Target, aspartate kinase from Spirochaetota (possibly a single domain): MADSVSSCVKRIVDRSPFIHEMLINGILSFSNYASSIQGEVQKAYGKEVKSSAIVMALRRYAEELRKGSQKKNVGNVEYGIVMKTNIFDLNLVRRDSFISKLGVLYGQISTEKGDFLNITLGSHEVSLAVSEKYRSLVNELAKDEEVLNKMDDLVALSLVFTGDFLQTPGIVYEAVRHLAWEQINVIEIVSTMNELTFVIKREDSMKAFDVLQGFLSAN

Starting minibinder, 63 residues: MQFQISFSRKARELLQELNKLVEQLKNSDDEEEKERLIREADEALEELARVIQESFRALRERR

The predicted pose of the binder on its target:
């Protein structure tokens, strides 16, 4: 037995988190969207469905979404949020001369003092996100290199998980989706086995923190 | 030599594209444009998630 029109509509809508935001915020026309998904709803339902019935289903679901404070359960993943401030980012053309110098920087970083170091090696570029206190050392190491970009006054906002968060495939997806919806400009995104870090501008830091805290705490 | 997982230039480009698409969605008055932008944003997000997940998987498979 096929499900109701409402359940078919819900399944179609649930495939796009941006549709959820558009419906909740009243940005998407119910009638235009109902017409655009009508063929798909009819295929799922197994019978012809009037677009007016789909509009009613969308309206009901949008109201349900507005009332529900918890939209999705990301599971019972234990986590911490850590913010490190006073970070700058330097992007260089990748050359072996600079690669050989990175050991010096790595040797001087102290994690006990809250220092931050991220080195990203691309095919043609090297990116450094590092604590401001090491600016003079980095400038000396990079003095003969070709600088592609510099950014100052950054923060590193890290989600630190216990256990194997890779078995929770939606958590990266949802984190990025929420940050994108709030239009937070992420300069770098770095992951390790148990940690996902976003490098962002300081002016966005409290908003980004609130977004991630709210999303993860909704369980 | 390798100090961390690197998200490629592709990942940064997808993040920048996604931010731009969301801005356009919030400011659009055209319903056909909104639906096109939603599809593009969904595609960018799925591709970004795939790129990130592939990076994690590669690390795990090096046991």
């Amino acid at each position: 037995m096929a499900d109701s029109v409402s359940s078919c509509v819900k399944r179609i809508v649930d495939r796009s988190p941006f549709i959820h935001e558009m419906l909740i915020n009243g940005i998407l026309s119910f009638s235009n969207y109902a017409s655009s998904i009508q063929g798909e709803v009819q295929k799922a339902y197994g019978k012809e469905v009037k677009s007016s019935a789909i509009v009613m289903a969308l309206r009901r679901y949008a109201e349900e979404l507005r009332k529900g404070s918890q939209k999705k359960n990301v599971g019972n993943v234990e986590y911490g949020i850590v913010m490190k401030t006073n970070i700058f980012d330097l992007n260089l053309v990748r050359r072996d001369s600079f690669i050989s110098k990175l050991g010096v920087l790595y040797g001087q970083i102290s994690t006990e003092k809250g220092d931050f170091l991220n080195i990203t090696l691309g095919s043609h570029e090297v990116s450094l996100a590092v604590s401001e206190k090491y600016r003079s050392l980095v400038n000396e190491l990079a003095k003969d290199e070709e600088v592609l970009n510099k950014m100052d006054d950054l923060v590193a906002l890290s989600l630190v998980f216990t256990g194997d968060f890779l078995q929770t495939p939606g958590i990266v997806y949802e984190a990025v989706r929420h940050l994108a919806w709030e239009q937070i400009n992420v300069i770098e995104i770095v992951s390790t086995m148990n940690e996902l870090t976003f490098v962002i501008k300081r002016e966005d830091s409290m908003k980004a923190f609130d977004v991630l805290q709210g999303f993860l705490s909704a369980n | 030599m390798q100090f961390q997982i690197s998200f490629s230039r592709k990942a940064r480009e997808l993040l920048q594209e996604l931010n731009k698409l969301v801005e356009q969605l919030k400011n659009s008055d055209d319903e056909e444009e909104k639906e096109r932008l939603i599809r593009e944003a969904d595609e960018a997000l799925e591709e970004l998630a795939r790129v990130i997940q592939e990076s994690f998987r590669a690390l795990r498979e090096r046991r």

The binder has an opening loop and two helices. The site spans target helices bearing Phe18, Ser36 and Val172 to Trp181, a strand around Ile189, and nearby loops. All structures and outcomes here come from computation, not from an assay. Each trial is compared with the parent, the best design so far.

## Trial 1: Leu48

What is the net effect on binding of swapping Leu48 to Met?

Prediction: No net effect, and the parent stays. Both side chains pack from the second helix against the target's Val176, so one hydrophobic residue seems to stand in for the other.

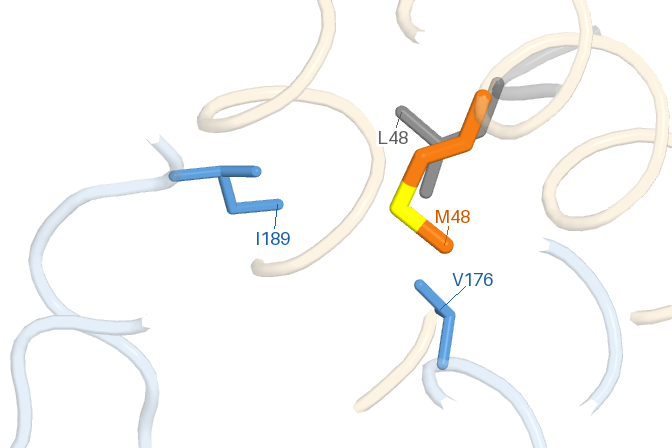
Leu48 to Met beside target Val176 and Ile189, with the old side chain gray, the new one orange and target residues blue. Each close-up shows one of several predicted models, with close polar atoms joined by dashes; the text goes by what most predictions agree on, which may be fewer bonds.

## Trial 2: Leu59

Is Leu59 to Ala a favourable change for binding?

Prediction: Yes, favourable, and it is kept. Leucine, late in the second helix, has no steady target contact, while alanine just brushes target Thr192 and Met193. Less bulk may let the helix settle, but the contacts hardly explain the gain.

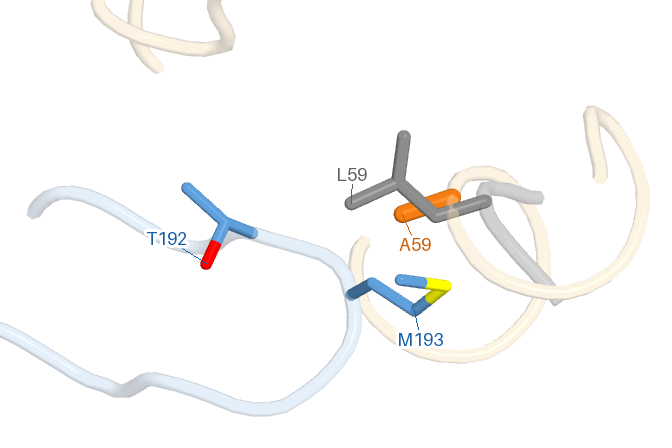
Leu59 to Ala near target Thr192 and Met193, with the old binder laid onto the new pose.

## Trial 3: Ile52

Does the Ile52 to Asn variant hold the target more tightly?

Prediction: Seemingly not; its grip loosens, so Ile52 stays. This second-helix isoleucine packs against target Val172 and Ile189. Asparagine keeps Val172 and hydrogen-bonds to target Ser191, but loses Ile189, while the binder's Phe56 loses target Phe165 and Leu196. One polar bond probably cannot repay that hydrophobic packing.

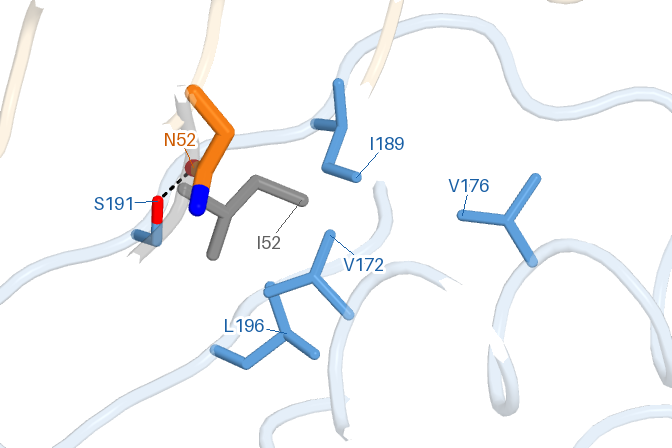
Ile52 to Asn among target Val172, Ile189, Ser191 and Leu196.

## Trial 4: Val22

Would Val22 to Leu raise or lower binding relative to the parent?

Prediction: Raise it, most likely, and Leu22 is carried forward. From the first helix, both residues meet target Phe18, Ala180 and Trp181; only valine also touches Gln183. The longer leucine may fill this nonpolar patch more snugly.

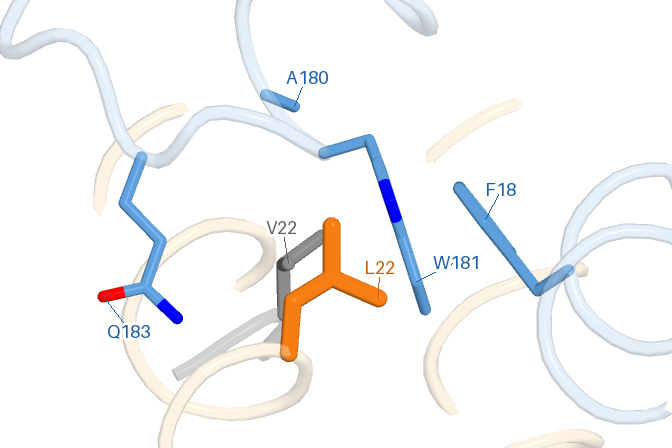
Val22 to Leu with target Phe18, Ala180, Trp181 and Gln183.

## Trial 5: Glu35

Is Glu35 to Ile deleterious to binding?

Prediction: Yes, deleterious, and the swap is dropped. Glutamate, early in the second helix, rests against target Tyr33 and hydrogen-bonds to Ser36. Isoleucine only grazes them, and its side chain cannot hydrogen-bond, which plausibly accounts for the loss.

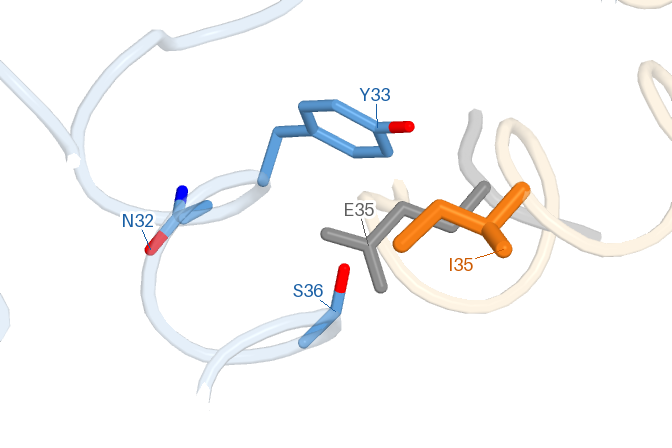
Glu35 to Ile facing target Asn32, Tyr33 and Ser36.

## Trial 6: Arg60

Does Arg60 to Glu make the binder stickier?

Prediction: No, far less sticky, so the parent stands. Near the second helix's end, arginine forms a salt bridge with target Asp164 and lies against Leu166 and Met193. Glutamate merely skims target Gln167 and Met193. The bridge is gone, and like charges may now repel.

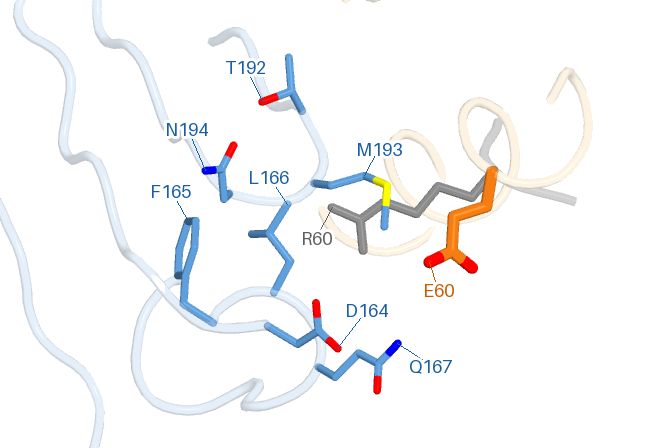
Arg60 to Glu near target Asp164, Leu166, Gln167 and Met193.

## Trial 7: Gln2

What does swapping Gln2 to Phe do to binding overall?

Prediction: Essentially nothing, and Gln2 remains. In the opening loop, glutamine has no lasting target contact, and phenylalanine only lightly touches target Leu117, Asn118 and Thr192. A large ring apparently adds little unless it packs closely.

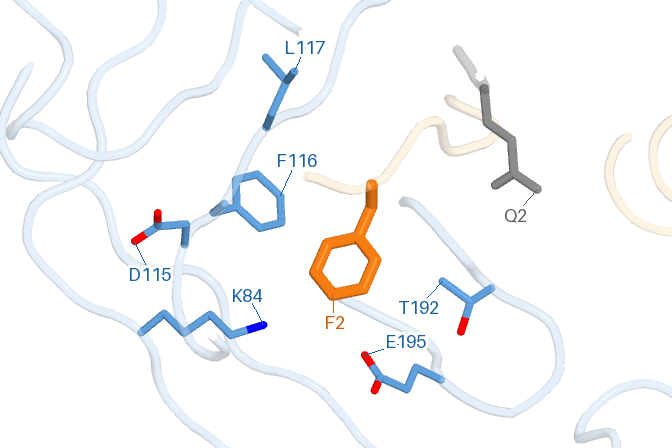
Gln2 to Phe near target Leu117 and Thr192, with the old binder laid onto the new pose.

## Trial 8: Arg60

Could Arg60 to Lys count as favourable for binding?

Prediction: No, unfavourable, though less so than glutamate, and Arg60 stays. Lysine retains the positive charge and the contact with target Met193, yet loses both the Asp164 salt bridge and the Leu166 packing. Charge alone seems insufficient; arginine's reach and broad, flat tip probably matter too.

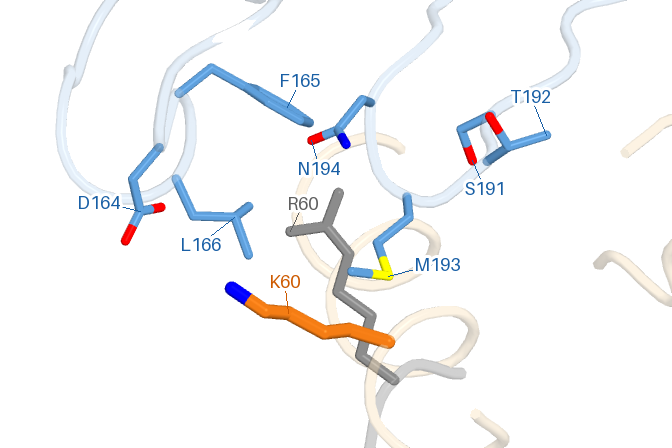
Arg60 to Lys near target Asp164, Leu166 and Met193.

## Trial 9: Glu35

Does the Glu35 to Tyr variant grip the target more firmly?

Prediction: Seemingly not; its grip stays similar, and the parent is unchanged. Tyrosine packs against target Leu28, Asn32, Tyr33 and Ser36, trading the Ser36 hydrogen bond for bonds to the backbone of Asn32 and Tyr33. Set beside isoleucine, this suggests the position benefits from hydrogen bonding, while extra packing brings no net gain.

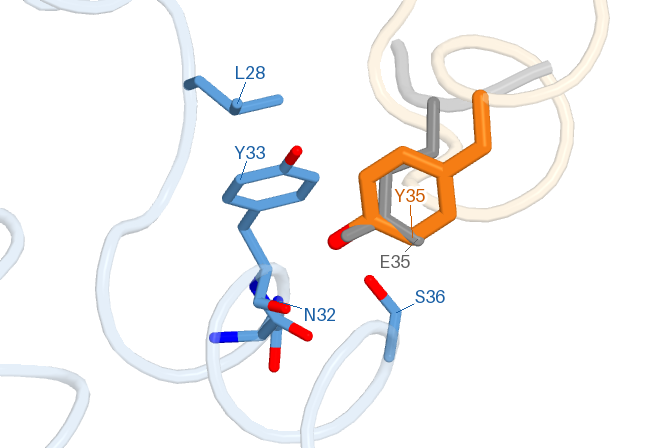
Glu35 to Tyr with target Leu28, Asn32, Tyr33 and Ser36.

## Trial 10: Asp42

Should we expect Asp42 to Tyr to raise or lower binding?

Prediction: Lower it sharply, most likely, so Asp42 is retained. This second-helix aspartate sits against target Ser16 and hydrogen-bonds to it. With tyrosine, the binder cannot be placed reliably, leaving no new contacts to interpret. The ring may be too large for a spot suited to a short polar group.

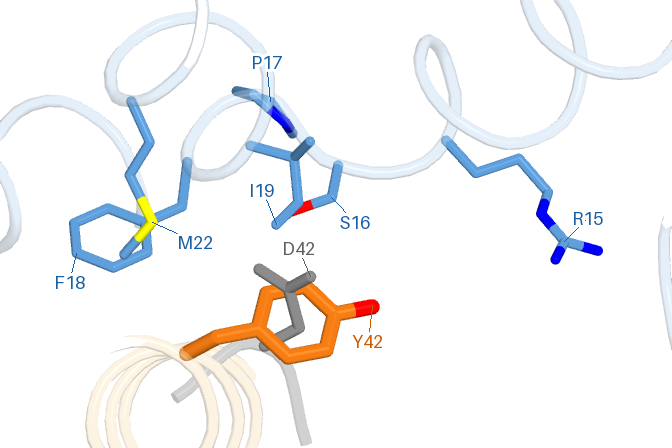
Asp42 to Tyr near target Ser16, Pro17 and Phe18.

## Trial 11: Leu45

Does Leu45 to Gln harm binding?

Prediction: Yes, severely, and the swap is discarded. Midway along the second helix, leucine nestles among target Phe18, Tyr173, Val176 and Arg177. The glutamine variant has no trustworthy modelled position on the target. Burying a polar amide in these largely nonpolar surroundings is probably costly.

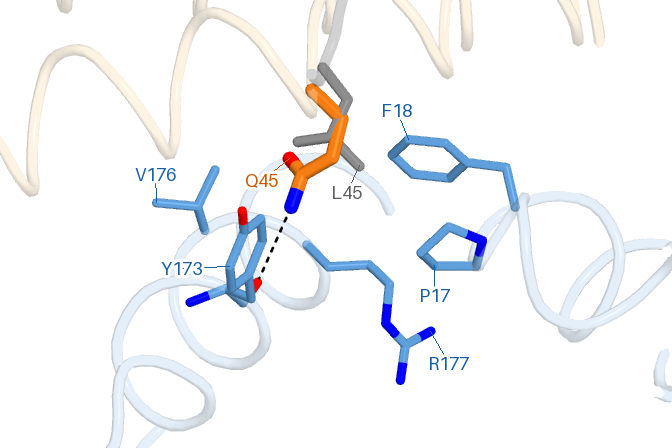
Leu45 to Gln among target Phe18, Tyr173, Val176 and Arg177.

## Trial 12: Arg57

Is the binder stickier with Arg57 swapped to Tyr?

Prediction: No, less sticky, so Arg57 stays. Late in the second helix, arginine only grazes target Leu166, whereas tyrosine packs against it. The contacts do not explain the decline, a reminder that a closer touch need not help.

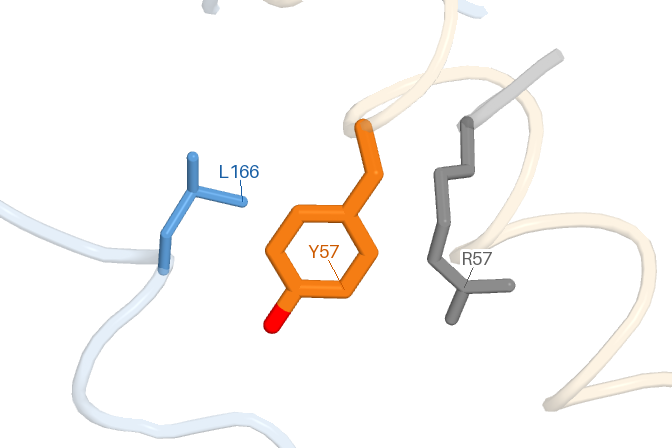
Arg57 to Tyr beside target Leu166.

## Trial 13: Ile5

What is the net effect of swapping Ile5 to Ser?

Prediction: A net gain in binding, and Ser5 joins the parent. This loop isoleucine has no consistent target contact, and serine just brushes target Thr120. Elsewhere, binder Gln2 gains a backbone hydrogen bond with target Ile119 and binder Phe3 meets target Leu121, while binder Phe7 loses target Ile189. The benefit may come from the loop rearranging.

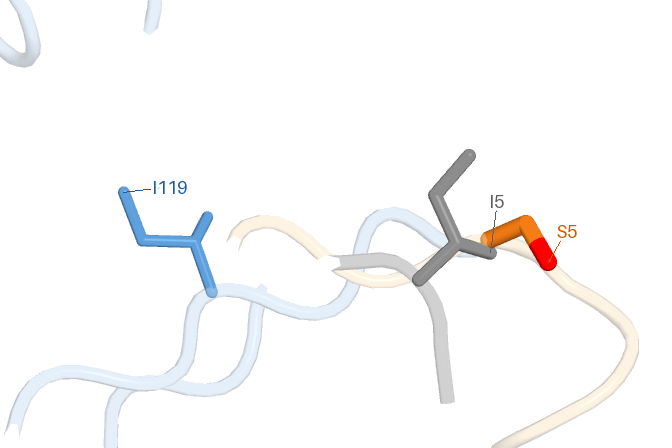
Ile5 to Ser near target Ile119.

## Trial 14: Glu31 and Ile38

Are Glu31 to Phe and Ile38 to Ala, made together, favourable for binding?

Prediction: Yes, favourable, and both are kept. In the second helix, Glu31 touches only target Asn32, whereas phenylalanine spreads across Leu28, Ser29, Asn32 and Tyr33. Binder Ile38 meets target Ile19 and Met22; alanine meets Phe18 and Ile19.

The binder's loop also shifts, giving up backbone bonds with target Ile119 while Ser5 gains one with target Ser191. Broader aromatic packing or reduced crowding could help, but neither swap is tested alone, so neither can take the credit.

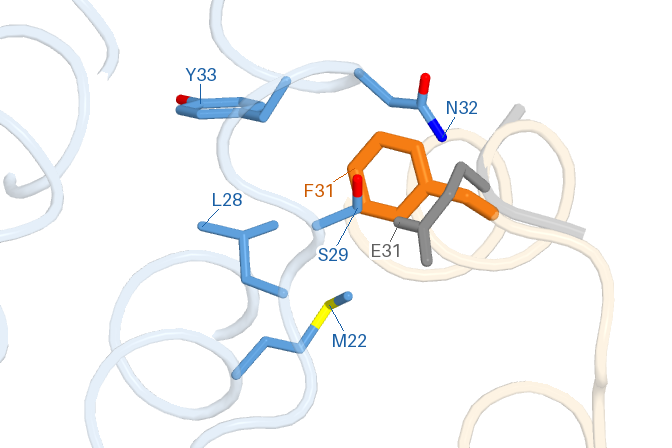
Glu31 to Phe near target Leu28, Ser29, Asn32 and Tyr33, with the old binder laid onto the new pose.

## Trial 15: Ala49

Does the Ala49 to Gly variant hold on more tightly?

Prediction: Seemingly not; its grip weakens, and Ala49 remains. Alanine's methyl group packs against target Tyr173, while glycine makes no steady contact. The binder's neighbouring Leu48 also loses target Val176. Glycine removes packing and may make the second helix less stable.

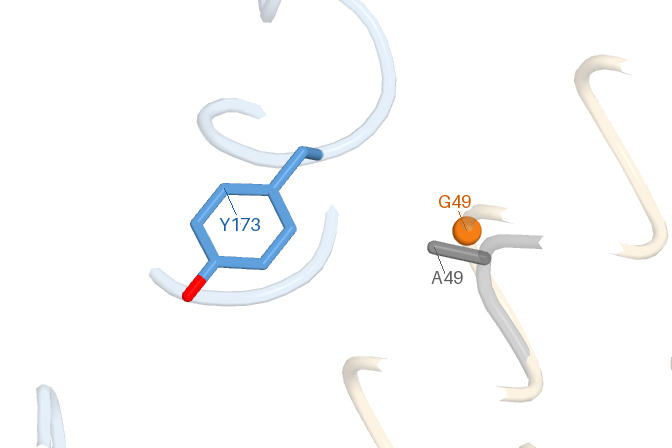
Ala49 to Gly beside target Tyr173.

## What this target wants

The best design is the parent formed in trial 14, carrying Ile5 to Ser, Val22 to Leu, Glu31 to Phe, Ile38 to Ala and Leu59 to Ala. It is predicted to bind far better than the start, with a confidently modelled interface.

Final sequence: MQFQSSFSRKARELLQELNKLLEQLKNSDDFEEKERLAREADEALEELARVIQESFRAARERR

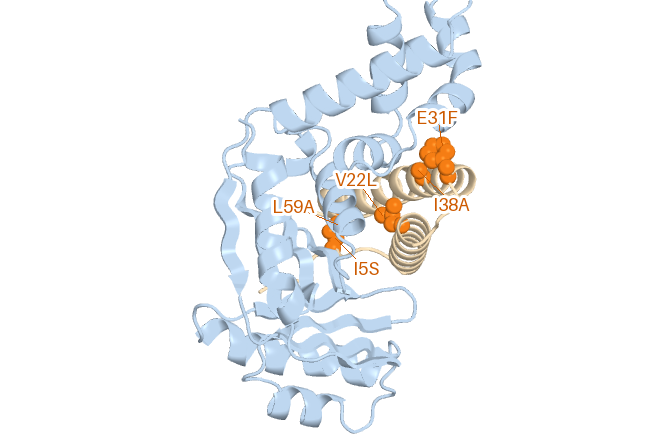
The whole final complex, target pale blue and binder pale orange, with side chains that differ from the start as orange spheres.

The predictions favor a hydrophobic core: binder Leu22 against target Phe18, Ala180 and Trp181, and binder Leu45, Ala49 and Ile52 along the target helix from Val172 to Arg177. Leucine or methionine serves at binder position 48. Binder Phe7 and Phe56 pack against the target strand around Ile189, though neither is varied.

Around that core, they favor specific polar partners: binder Arg60 for target Asp164, a short Asp42 for target Ser16, and a hydrogen-bonding residue at 35 near target Ser36. Small residues are preferred at binder positions 5 and 59, and Phe31 with Ala38 is supported as a pair.

In the binder, the predictions argue most strongly against glutamine at 45, tyrosine at 42 and glutamate at 60. They also disfavor asparagine at 52, glycine at 49, isoleucine at 35, tyrosine at 57 and even the conservative lysine at 60.